Substitutions in an antibody Fv modelled against a DUF4939 protein

The target was a DUF4939 domain-containing protein from Heterobasidion irregulare: MSGQASTFTDTPPTTVQSGRGKVKLPDNYTGDHIESQKFMLQCLLLFTAESDRYKTDQDKISLVLSCMRYGTAGAWVENFLLKSVGVDPPTDLGTWMNFLAKFRLQFRETGKTNKA

The starting Fv, with heavy chain (HC) and light chain (LC) each numbered sequentially: VH: EVQLQQSGAELVRAGSSVKMSCKASGYTFTDSVINWVKQRPGQGLEWIGYIFSVGDQTKYNEKFKGKTTLTVDKSSSTAYMQLRSLTSEDSAVYFCAREVFSFDGSALLYWGQGTTLTVSS VL: DISMTQGTSSLSARLGDRVTISCRASQDISNYLNWYQQKPDGTVSLLIYYASNLASGVPSRFSGSGSGTDYSLTISTLEQEDIATYFCQQDYSAVLTFGGGTKLEIK

Modelled complex:
Amino acid sequence: MSGQASTFTDTPPTTVQSGRGKVKLPDNYTGDHIESQKFMLQCLLLFTAESDRYKTDQDKISLVLSCMRYGTAGAWVENFLLKSVGVDPPTDLGTWMNFLAKFRLQFRETGKTNKA
Amino acid sequence: EVQLQQSGAELVRAGSSVKMSCKASGYTFTDSVINWVKQRPGQGLEWIGYIFSVGDQTKYNEKFKGKTTLTVDKSSSTAYMQLRSLTSEDSAVYFCAREVFSFDGSALLYWGQGTTLTVSS
Amino acid sequence: DISMTQGTSSLSARLGDRVTISCRASQDISNYLNWYQQKPDGTVSLLIYYASNLASGVPSRFSGSGSGTDYSLTISTLEQEDIATYFCQQDYSAVLTFGGGTKLEIK
Repeated sequence: MSGQASTFTDTPPTTVQSGRGKVKLPDNYTGDHIESQKFMLQCLLLFTAESDRYKTDQDKISLVLSCMRYGTAGAWVENFLLKSVGVDPPTDLGTWMNFLAKFRLQFRETGKTNKA
Repeated sequence: EVQLQQSGAELVRAGSSVKMSCKASGYTFTDSVINWVKQRPGQGLEWIGYIFSVGDQTKYNEKFKGKTTLTVDKSSSTAYMQLRSLTSEDSAVYFCAREVFSFDGSALLYWGQGTTLTVSS
Repeated sequence: DISMTQGTSSLSARLGDRVTISCRASQDISNYLNWYQQKPDGTVSLLIYYASNLASGVPSRFSGSGSGTDYSLTISTLEQEDIATYFCQQDYSAVLTFGGGTKLEIK
């Protein structure tokens, strides 16, 4: 049945994506420290590709937090927001430099202990 | 120009405490993580811990828990390290250093000049 | 804790020589390795971060290489100002650890 009711069923998948489109949002990050570098790289690439959209530290931090909904990452986001401003959502998320430091320190590899 | 200016050399008696300072300039102090590093004469470098300059997070090397307290004073842009119950093993040069973070790790990019501590019996 | 081993504590070389300083981690640290220079006056500065990235303002004669557990700092053409002690350090773990240092002297 030819569709005039919906544009998404009539649009060929390749005509609007001929080599350029919005950069894909980062995959949701659950807190696996092995994946933390990949996740942050995806965020940084997005900020570079869409610099008009991600101009402020608040814009960048909000994007990262929005991709951390489950697992230890989700729990950390809840605690981060409560500690930072005491209300949800906070109006001031701090600076990108401090956020990146907190993220890196939180999701850094623990390494093996060599006590055995 | 980023600078970390540390307090002067200390000569103190065993059993006492000492508090040394690390004053930052040339950047926004509240955007930093200050690490402390110990170097005994002729020895390597040993990480003590860090403090966020906003004062909301610290971490200690377990070896230095109980020995060391890290604090900050945001109004003077100064980080402090207190060492307690001093022994001759605490005689060393102590550095503060600002850690800089990226997606691919971190490094101690800016170092203070060091504070020499001599503990006498 | 991740222990960092620098195979030599002291190294002598001539001006103009190519010098290589090694560092071994007790486990794979995935290139989370930095190199520092401590001048004879005690001044410490960053040379290399993330195994191979040259820090800003560091001369291009310095380079870093390696992966896994084995890393190296290379000075392609030794100069008088390169007399110093060189330390590797890992930031893979939440507990930062340093190598024992390699003191570089001119012979």

All structures and binding effects were predicted by computer, not measured.

1. The first variant combined HC Thr30Val, Asp56Thr and Phe101Leu. Thr30's backbone had hydrogen-bonded to target Asn98, Asp56 had formed a salt bridge with target Lys102, and Phe101 had rested against target Leu100, Ala101, Arg104 and Leu105. Following these substitutions, the Fv was predicted to bind much more weakly. No reliable complex emerged. Losing a charge pair and an aromatic ring plausibly hurt, though neither was tested alone.

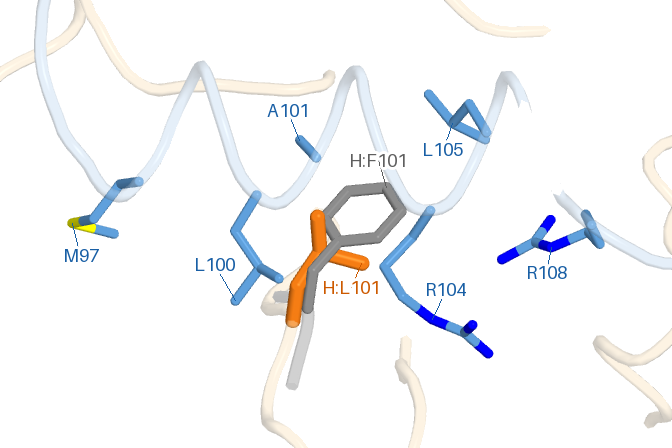
HC Phe101Leu laid onto the earlier pose near target Leu100, Ala101, Arg104 and Leu105, with the old side chain gray, the new orange and the target blue. Dashes in these pictures mark polar contacts in a single prediction; the text goes by what most predictions agree on, which may be fewer bonds.

2. HC Gln57Val replaced a CDR-H2 residue that only grazed target Lys102. The takeaway was that predicted binding deteriorated sharply. The variant could not be placed with confidence, and so faint a contact does not explain why.

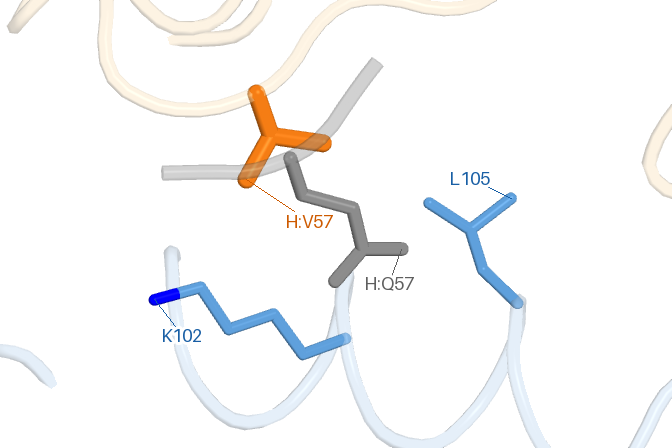
HC Gln57Val beside target Lys102 and Leu105.

3. HC Asp104Leu came with LC Asn53Arg and Ala94Asp. Asp104 had brushed target Gln37, Asn53 had lacked a steady partner, and Ala94 had skimmed target Arg108 and Glu109. This variant probably bound better, according to the prediction, and became the incumbent. Asp94, in CDR-L3, lay against target Arg108 and Thr110 and hydrogen-bonded to the backbone of Glu109 and Gly111. Leu104 and Arg53 lightly touched target Leu41 and Thr11, respectively. The Fv shifted, losing contacts with target Gln37, Met97 and Asn98, while HC Phe103 reached target Cys43, Phe47 and Trp96. Loop hydrogen bonds and better hydrophobic burial may both have helped, but no single substitution could be credited.

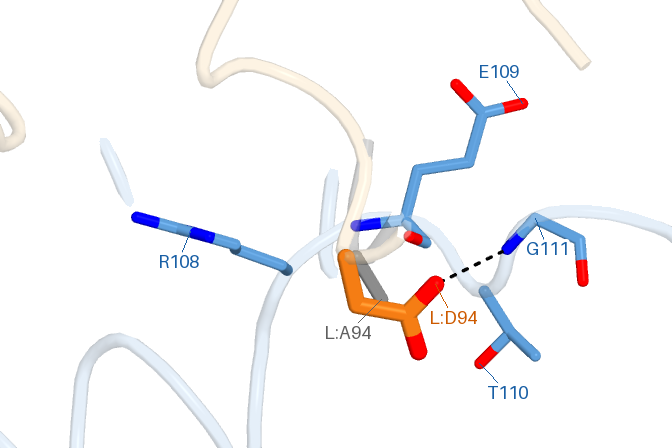
LC Ala94Asp beside target Arg108 to Gly111, with the old binder laid onto the new pose.

4. HC Leu104Arg altered the CDR-H3 residue at the edge of target Leu41. Its predicted effect on binding was strongly unfavorable. No trustworthy pose was found. A long, positively charged side chain may have been hard to accommodate beside this hydrophobic helix face.

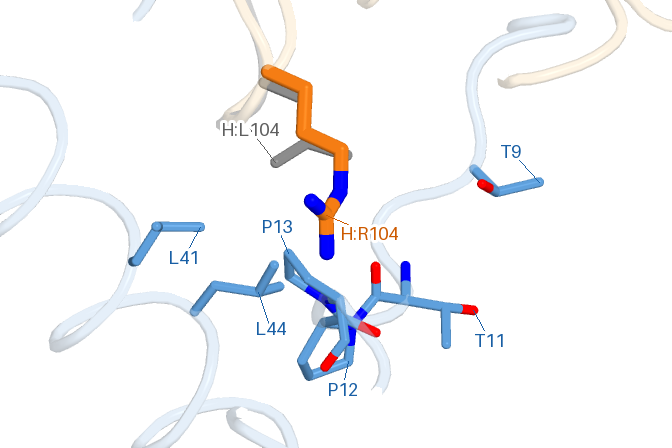
HC Leu104Arg laid onto the earlier pose near target Thr11, Leu41 and Leu44.

5. HC Tyr50Ile, Arg98Thr and Ser106Ile were made together. Tyr50 had leaned on target Leu105, Arg98 had made no lasting target contact, and Ser106 had hydrogen-bonded to target Arg108. For the complex, this was computed to be a severely affinity-reducing change. The binding position became uncertain. Isoleucine offers neither tyrosine's flat ring nor serine's hydroxyl, but the blame could not be apportioned.

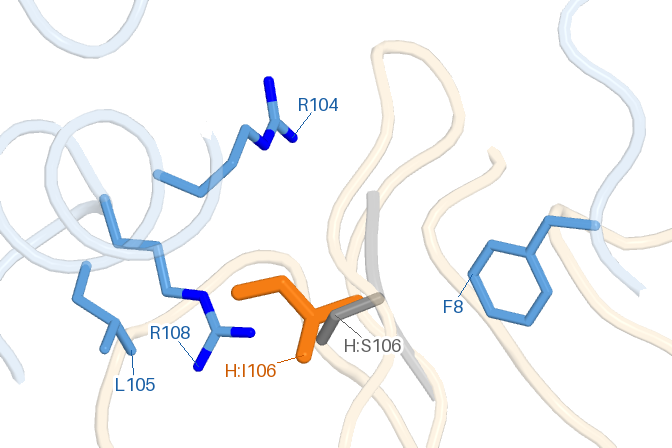
HC Ser106Ile laid onto the earlier pose near target Arg104, Leu105 and Arg108.

6. HC Ser106Asn changed that same CDR-H3 partner of target Arg108 on its own. Following this substitution, the Fv was expected to bind more weakly. Asn106 hydrogen-bonded to target Arg104 instead, and the pose moved. LC Tyr32 lost target Gln37 and Arg104, while HC Phe52 gained target Asn98 and LC Ser93 gained target Arg108. Serine's small size, as well as its polarity, seemed to matter.

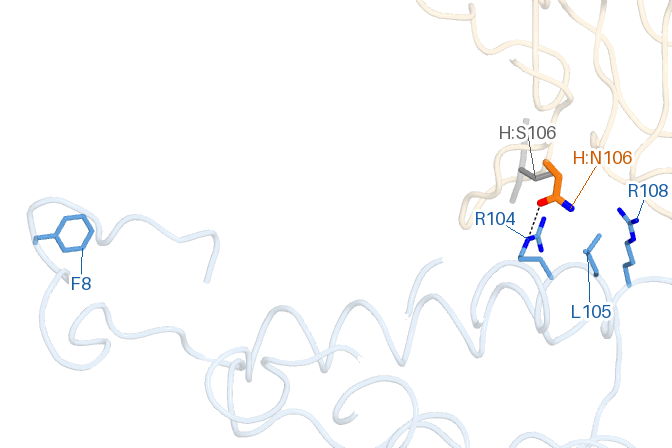
HC Ser106Asn beside target Arg104 and Arg108.

7. HC Phe103Thr replaced the CDR-H3 ring nestled among target Asp10, Met40, Cys43, Leu44, Phe47 and Trp96. The lesson was that modelled binding deteriorated drastically. No dependable arrangement remained. Small, polar threonine presumably could not fill this largely hydrophobic pocket between helices.

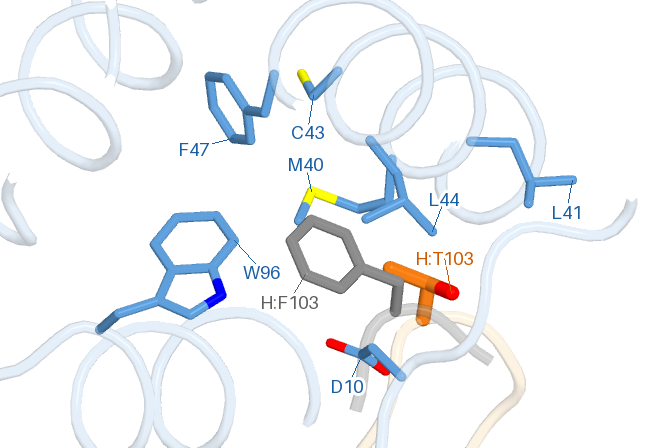
HC Phe103Thr among target Met40, Cys43, Leu44, Phe47 and Trp96.

8. HC Tyr27Thr accompanied LC Arg53Tyr and Ser56Pro. Tyr27 had no regular target partner, Arg53 grazed target Thr11, and Ser56 sat against target Thr7. The prediction was that this variant probably bound far worse. None of the new residues held a steady contact. The Fv shifted: LC Tyr32 lost its bond to target Arg104, and LC Asp91 traded a backbone hydrogen bond to target Arg108 for a salt bridge with Arg104. Altered loop shapes may have been responsible.

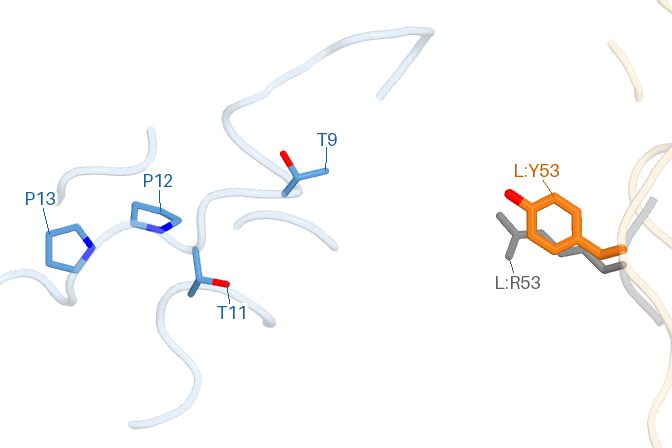
LC Arg53Tyr near target Thr9, Thr11 and Pro12.

9. LC Ser56Gln again changed the CDR-L2 neighbor of target Thr7. It had essentially no predicted effect, and the incumbent stayed. Gln56 made no consistent contact, suggesting that this peripheral touch was dispensable.

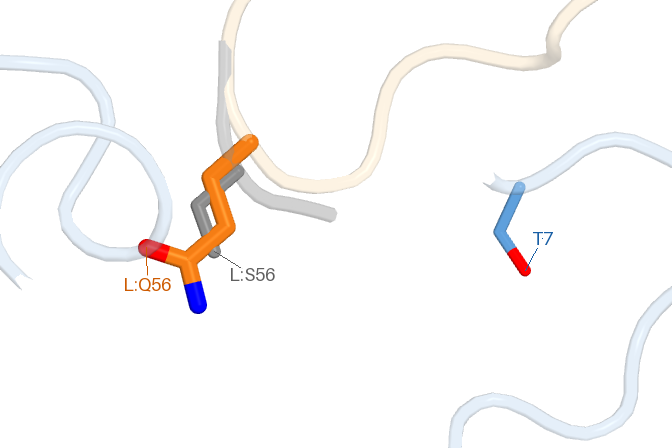
LC Ser56Gln beside target Thr7.

10. HC Gly105Leu added a side chain where CDR-H3 had only brushed target Phe8 and Arg104. In the modelled complex this was an affinity-enhancing change, and it was carried forward. HC Leu105 and Leu104 made backbone hydrogen bonds to target Arg104 and Asp10, respectively, and CDR-H1 regained target Met97 and Asn98. HC Phe101 lost target Leu100, and LC Tyr32 lost some contact with target Gln37 and Arg104. Since the new bonds used the backbone, replacing flexible glycine may have helped by steadying the loop.

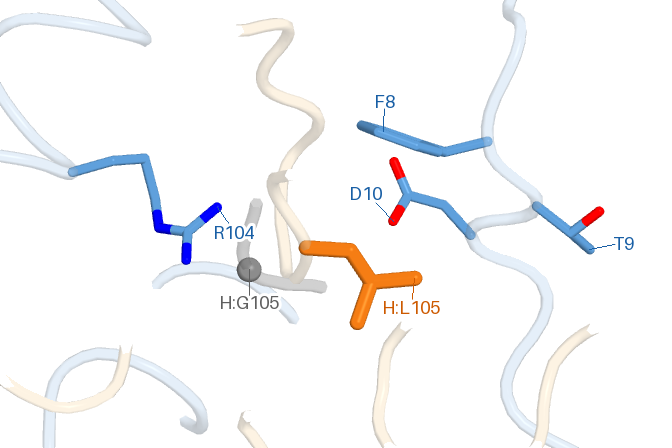
HC Gly105Leu near target Phe8, Asp10 and Arg104.

11. HC Asp31Thr and Glu99Asp were combined with LC Arg53His. Asp31 had hydrogen-bonded to target Thr95 and touched Met97, Glu99 had formed a salt bridge with target Arg108, and Arg53 by then had no stable partner. With these substitutions, the Fv was predicted to bind far more weakly. Its placement was unresolved. Aspartate keeps glutamate's charge but may have been too short to reach Arg108, although the other substitutions could also have been responsible.

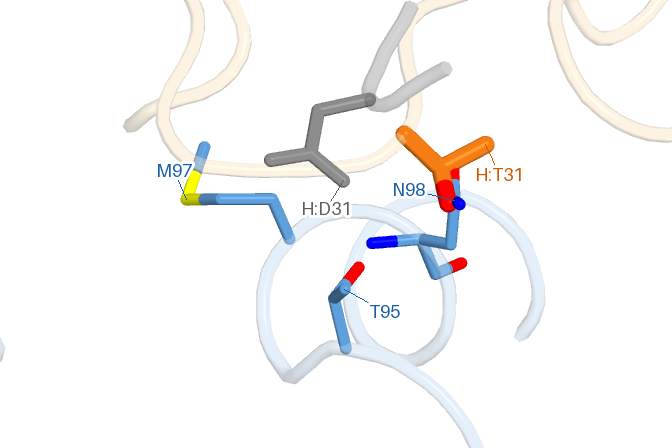
HC Asp31Thr laid onto the earlier pose near target Thr95, Met97 and Asn98.

12. HC Gln57Tyr, Val100Leu and Ser102Asn came together. Gln57 had skimmed target Lys102, Val100 had pressed against target Phe8, and Ser102 had hydrogen-bonded to target Asp10 and, through its backbone, Arg104. The upshot was that computed binding deteriorated greatly. No convincing complex formed. Larger side chains may have crowded CDR-H3, but position 57 had already proved sensitive by itself.

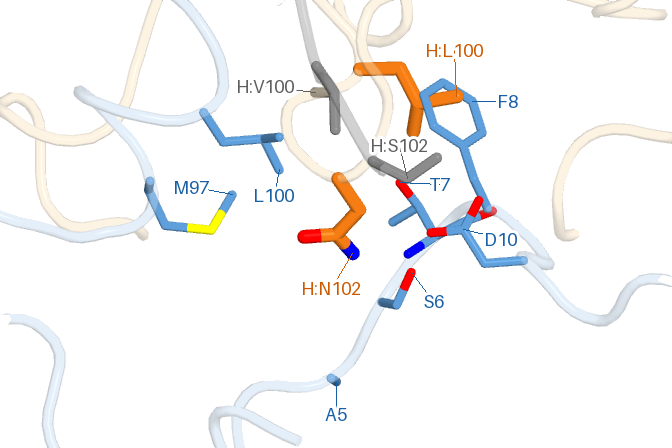
HC Ser102Asn and Val100Leu laid onto the earlier pose near target Phe8, Asp10 and Leu100.

13. LC Tyr32Glu replaced a CDR-L1 residue hydrogen-bonded to target Gln37. This variant probably bound better, as modelled, and became the incumbent. Glu32 bonded to both target His33 and Gln37, and LC Tyr92 gained target Ile34, although HC Leu104 lost its bond to target Asp10. A flexible carboxylate seemed well suited to two hydrogen-bond donors one helical turn apart.

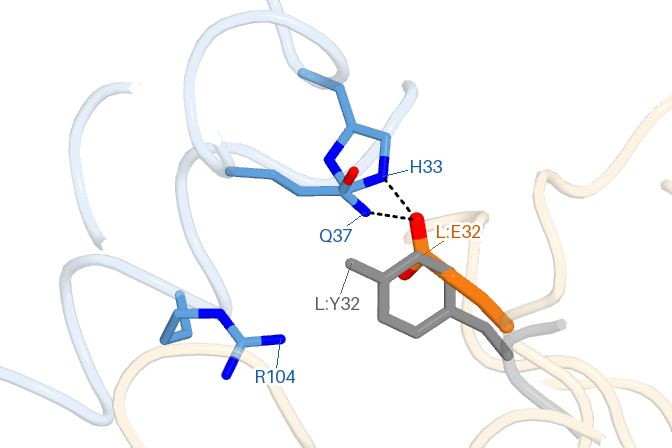
LC Tyr32Glu beside target His33, Gln37 and Arg104.

14. HC Ser102His altered only the CDR-H3 serine bonded to target Asp10 and Arg104. The predicted effect was highly unfavorable. His102 kept neither bond, HC Phe103 slipped from target Cys43 and Phe47 toward Leu41, and HC Asp31 lost target Met97. New contacts, including a salt bridge between LC Glu32 and target Arg104, did not compensate. The bulkier ring likely unseated the loop.

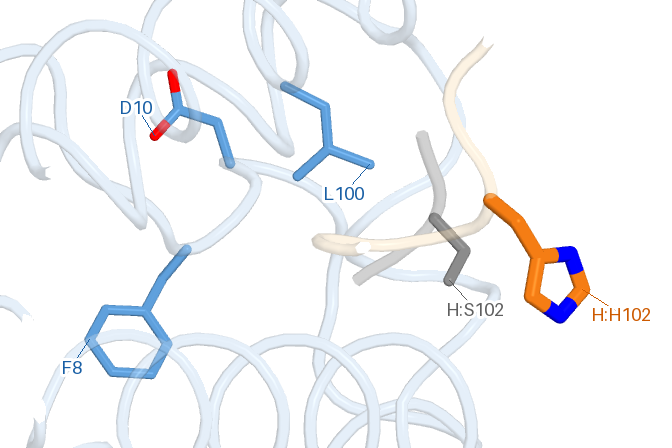
HC Ser102His near target Phe8, Asp10 and Leu100.

15. HC Val54Gly removed a CDR-H2 side chain that grazed target Asn98. The change was computed to be affinity-neutral, so the incumbent stood. Gly54 had no steady contact and HC Thr30 lost its bond to Asn98, suggesting that this rim contributed little.

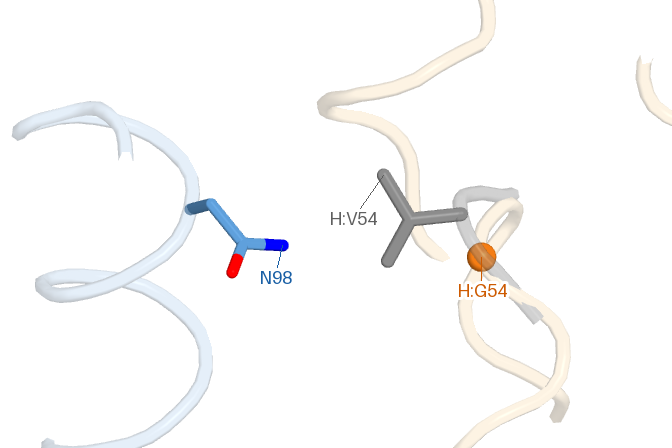
HC Val54Gly beside target Asn98.

The best design came from variant 13 and carried HC Asp104Leu and Gly105Leu with LC Tyr32Glu, Asn53Arg and Ala94Asp. It had a confidently modelled interface and was predicted to bind far better than the start.

Its sequence was: VH: EVQLQQSGAELVRAGSSVKMSCKASGYTFTDSVINWVKQRPGQGLEWIGYIFSVGDQTKYNEKFKGKTTLTVDKSSSTAYMQLRSLTSEDSAVYFCAREVFSFLLSALLYWGQGTTLTVSS VL: DISMTQGTSSLSARLGDRVTISCRASQDISNELNWYQQKPDGTVSLLIYYASRLASGVPSRFSGSGSGTDYSLTISTLEQEDIATYFCQQDYSDVLTFGGGTKLEIK

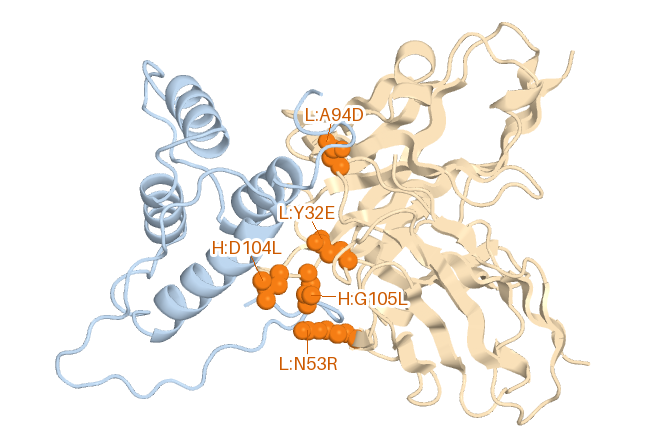
The final complex, with the target pale blue, the binder pale orange and side chains differing from the start as orange spheres.

Against this target, the predictions favored a large aromatic at HC 103, filling the pocket lined by target Met40, Cys43, Leu44, Phe47 and Trp96. Around it, they favored small serines at HC 102 and 106 for bonding to target Asp10, Arg104 and Arg108, leucine over arginine at HC 104, and leucine over glycine at HC 105. Glutamate at LC 32 suited target His33 and Gln37.

Evidence for other positions came only from combined substitutions. It was consistent with keeping the HC aromatics Tyr50, Phe52 and Phe101 against the target helix around Leu105, though Phe52 was never varied. It likewise supported the acids HC Asp56 and Glu99 opposite target Lys102 and Arg108, and LC Asp94 along the target's Arg108 to Gly111 loop.

The predictions argued against shrinking HC Phe103, enlarging either CDR-H3 serine, or replacing HC Gln57 despite its faint contact. Glycine at HC 54 and glutamine at LC 56 were tolerated without predicted gain.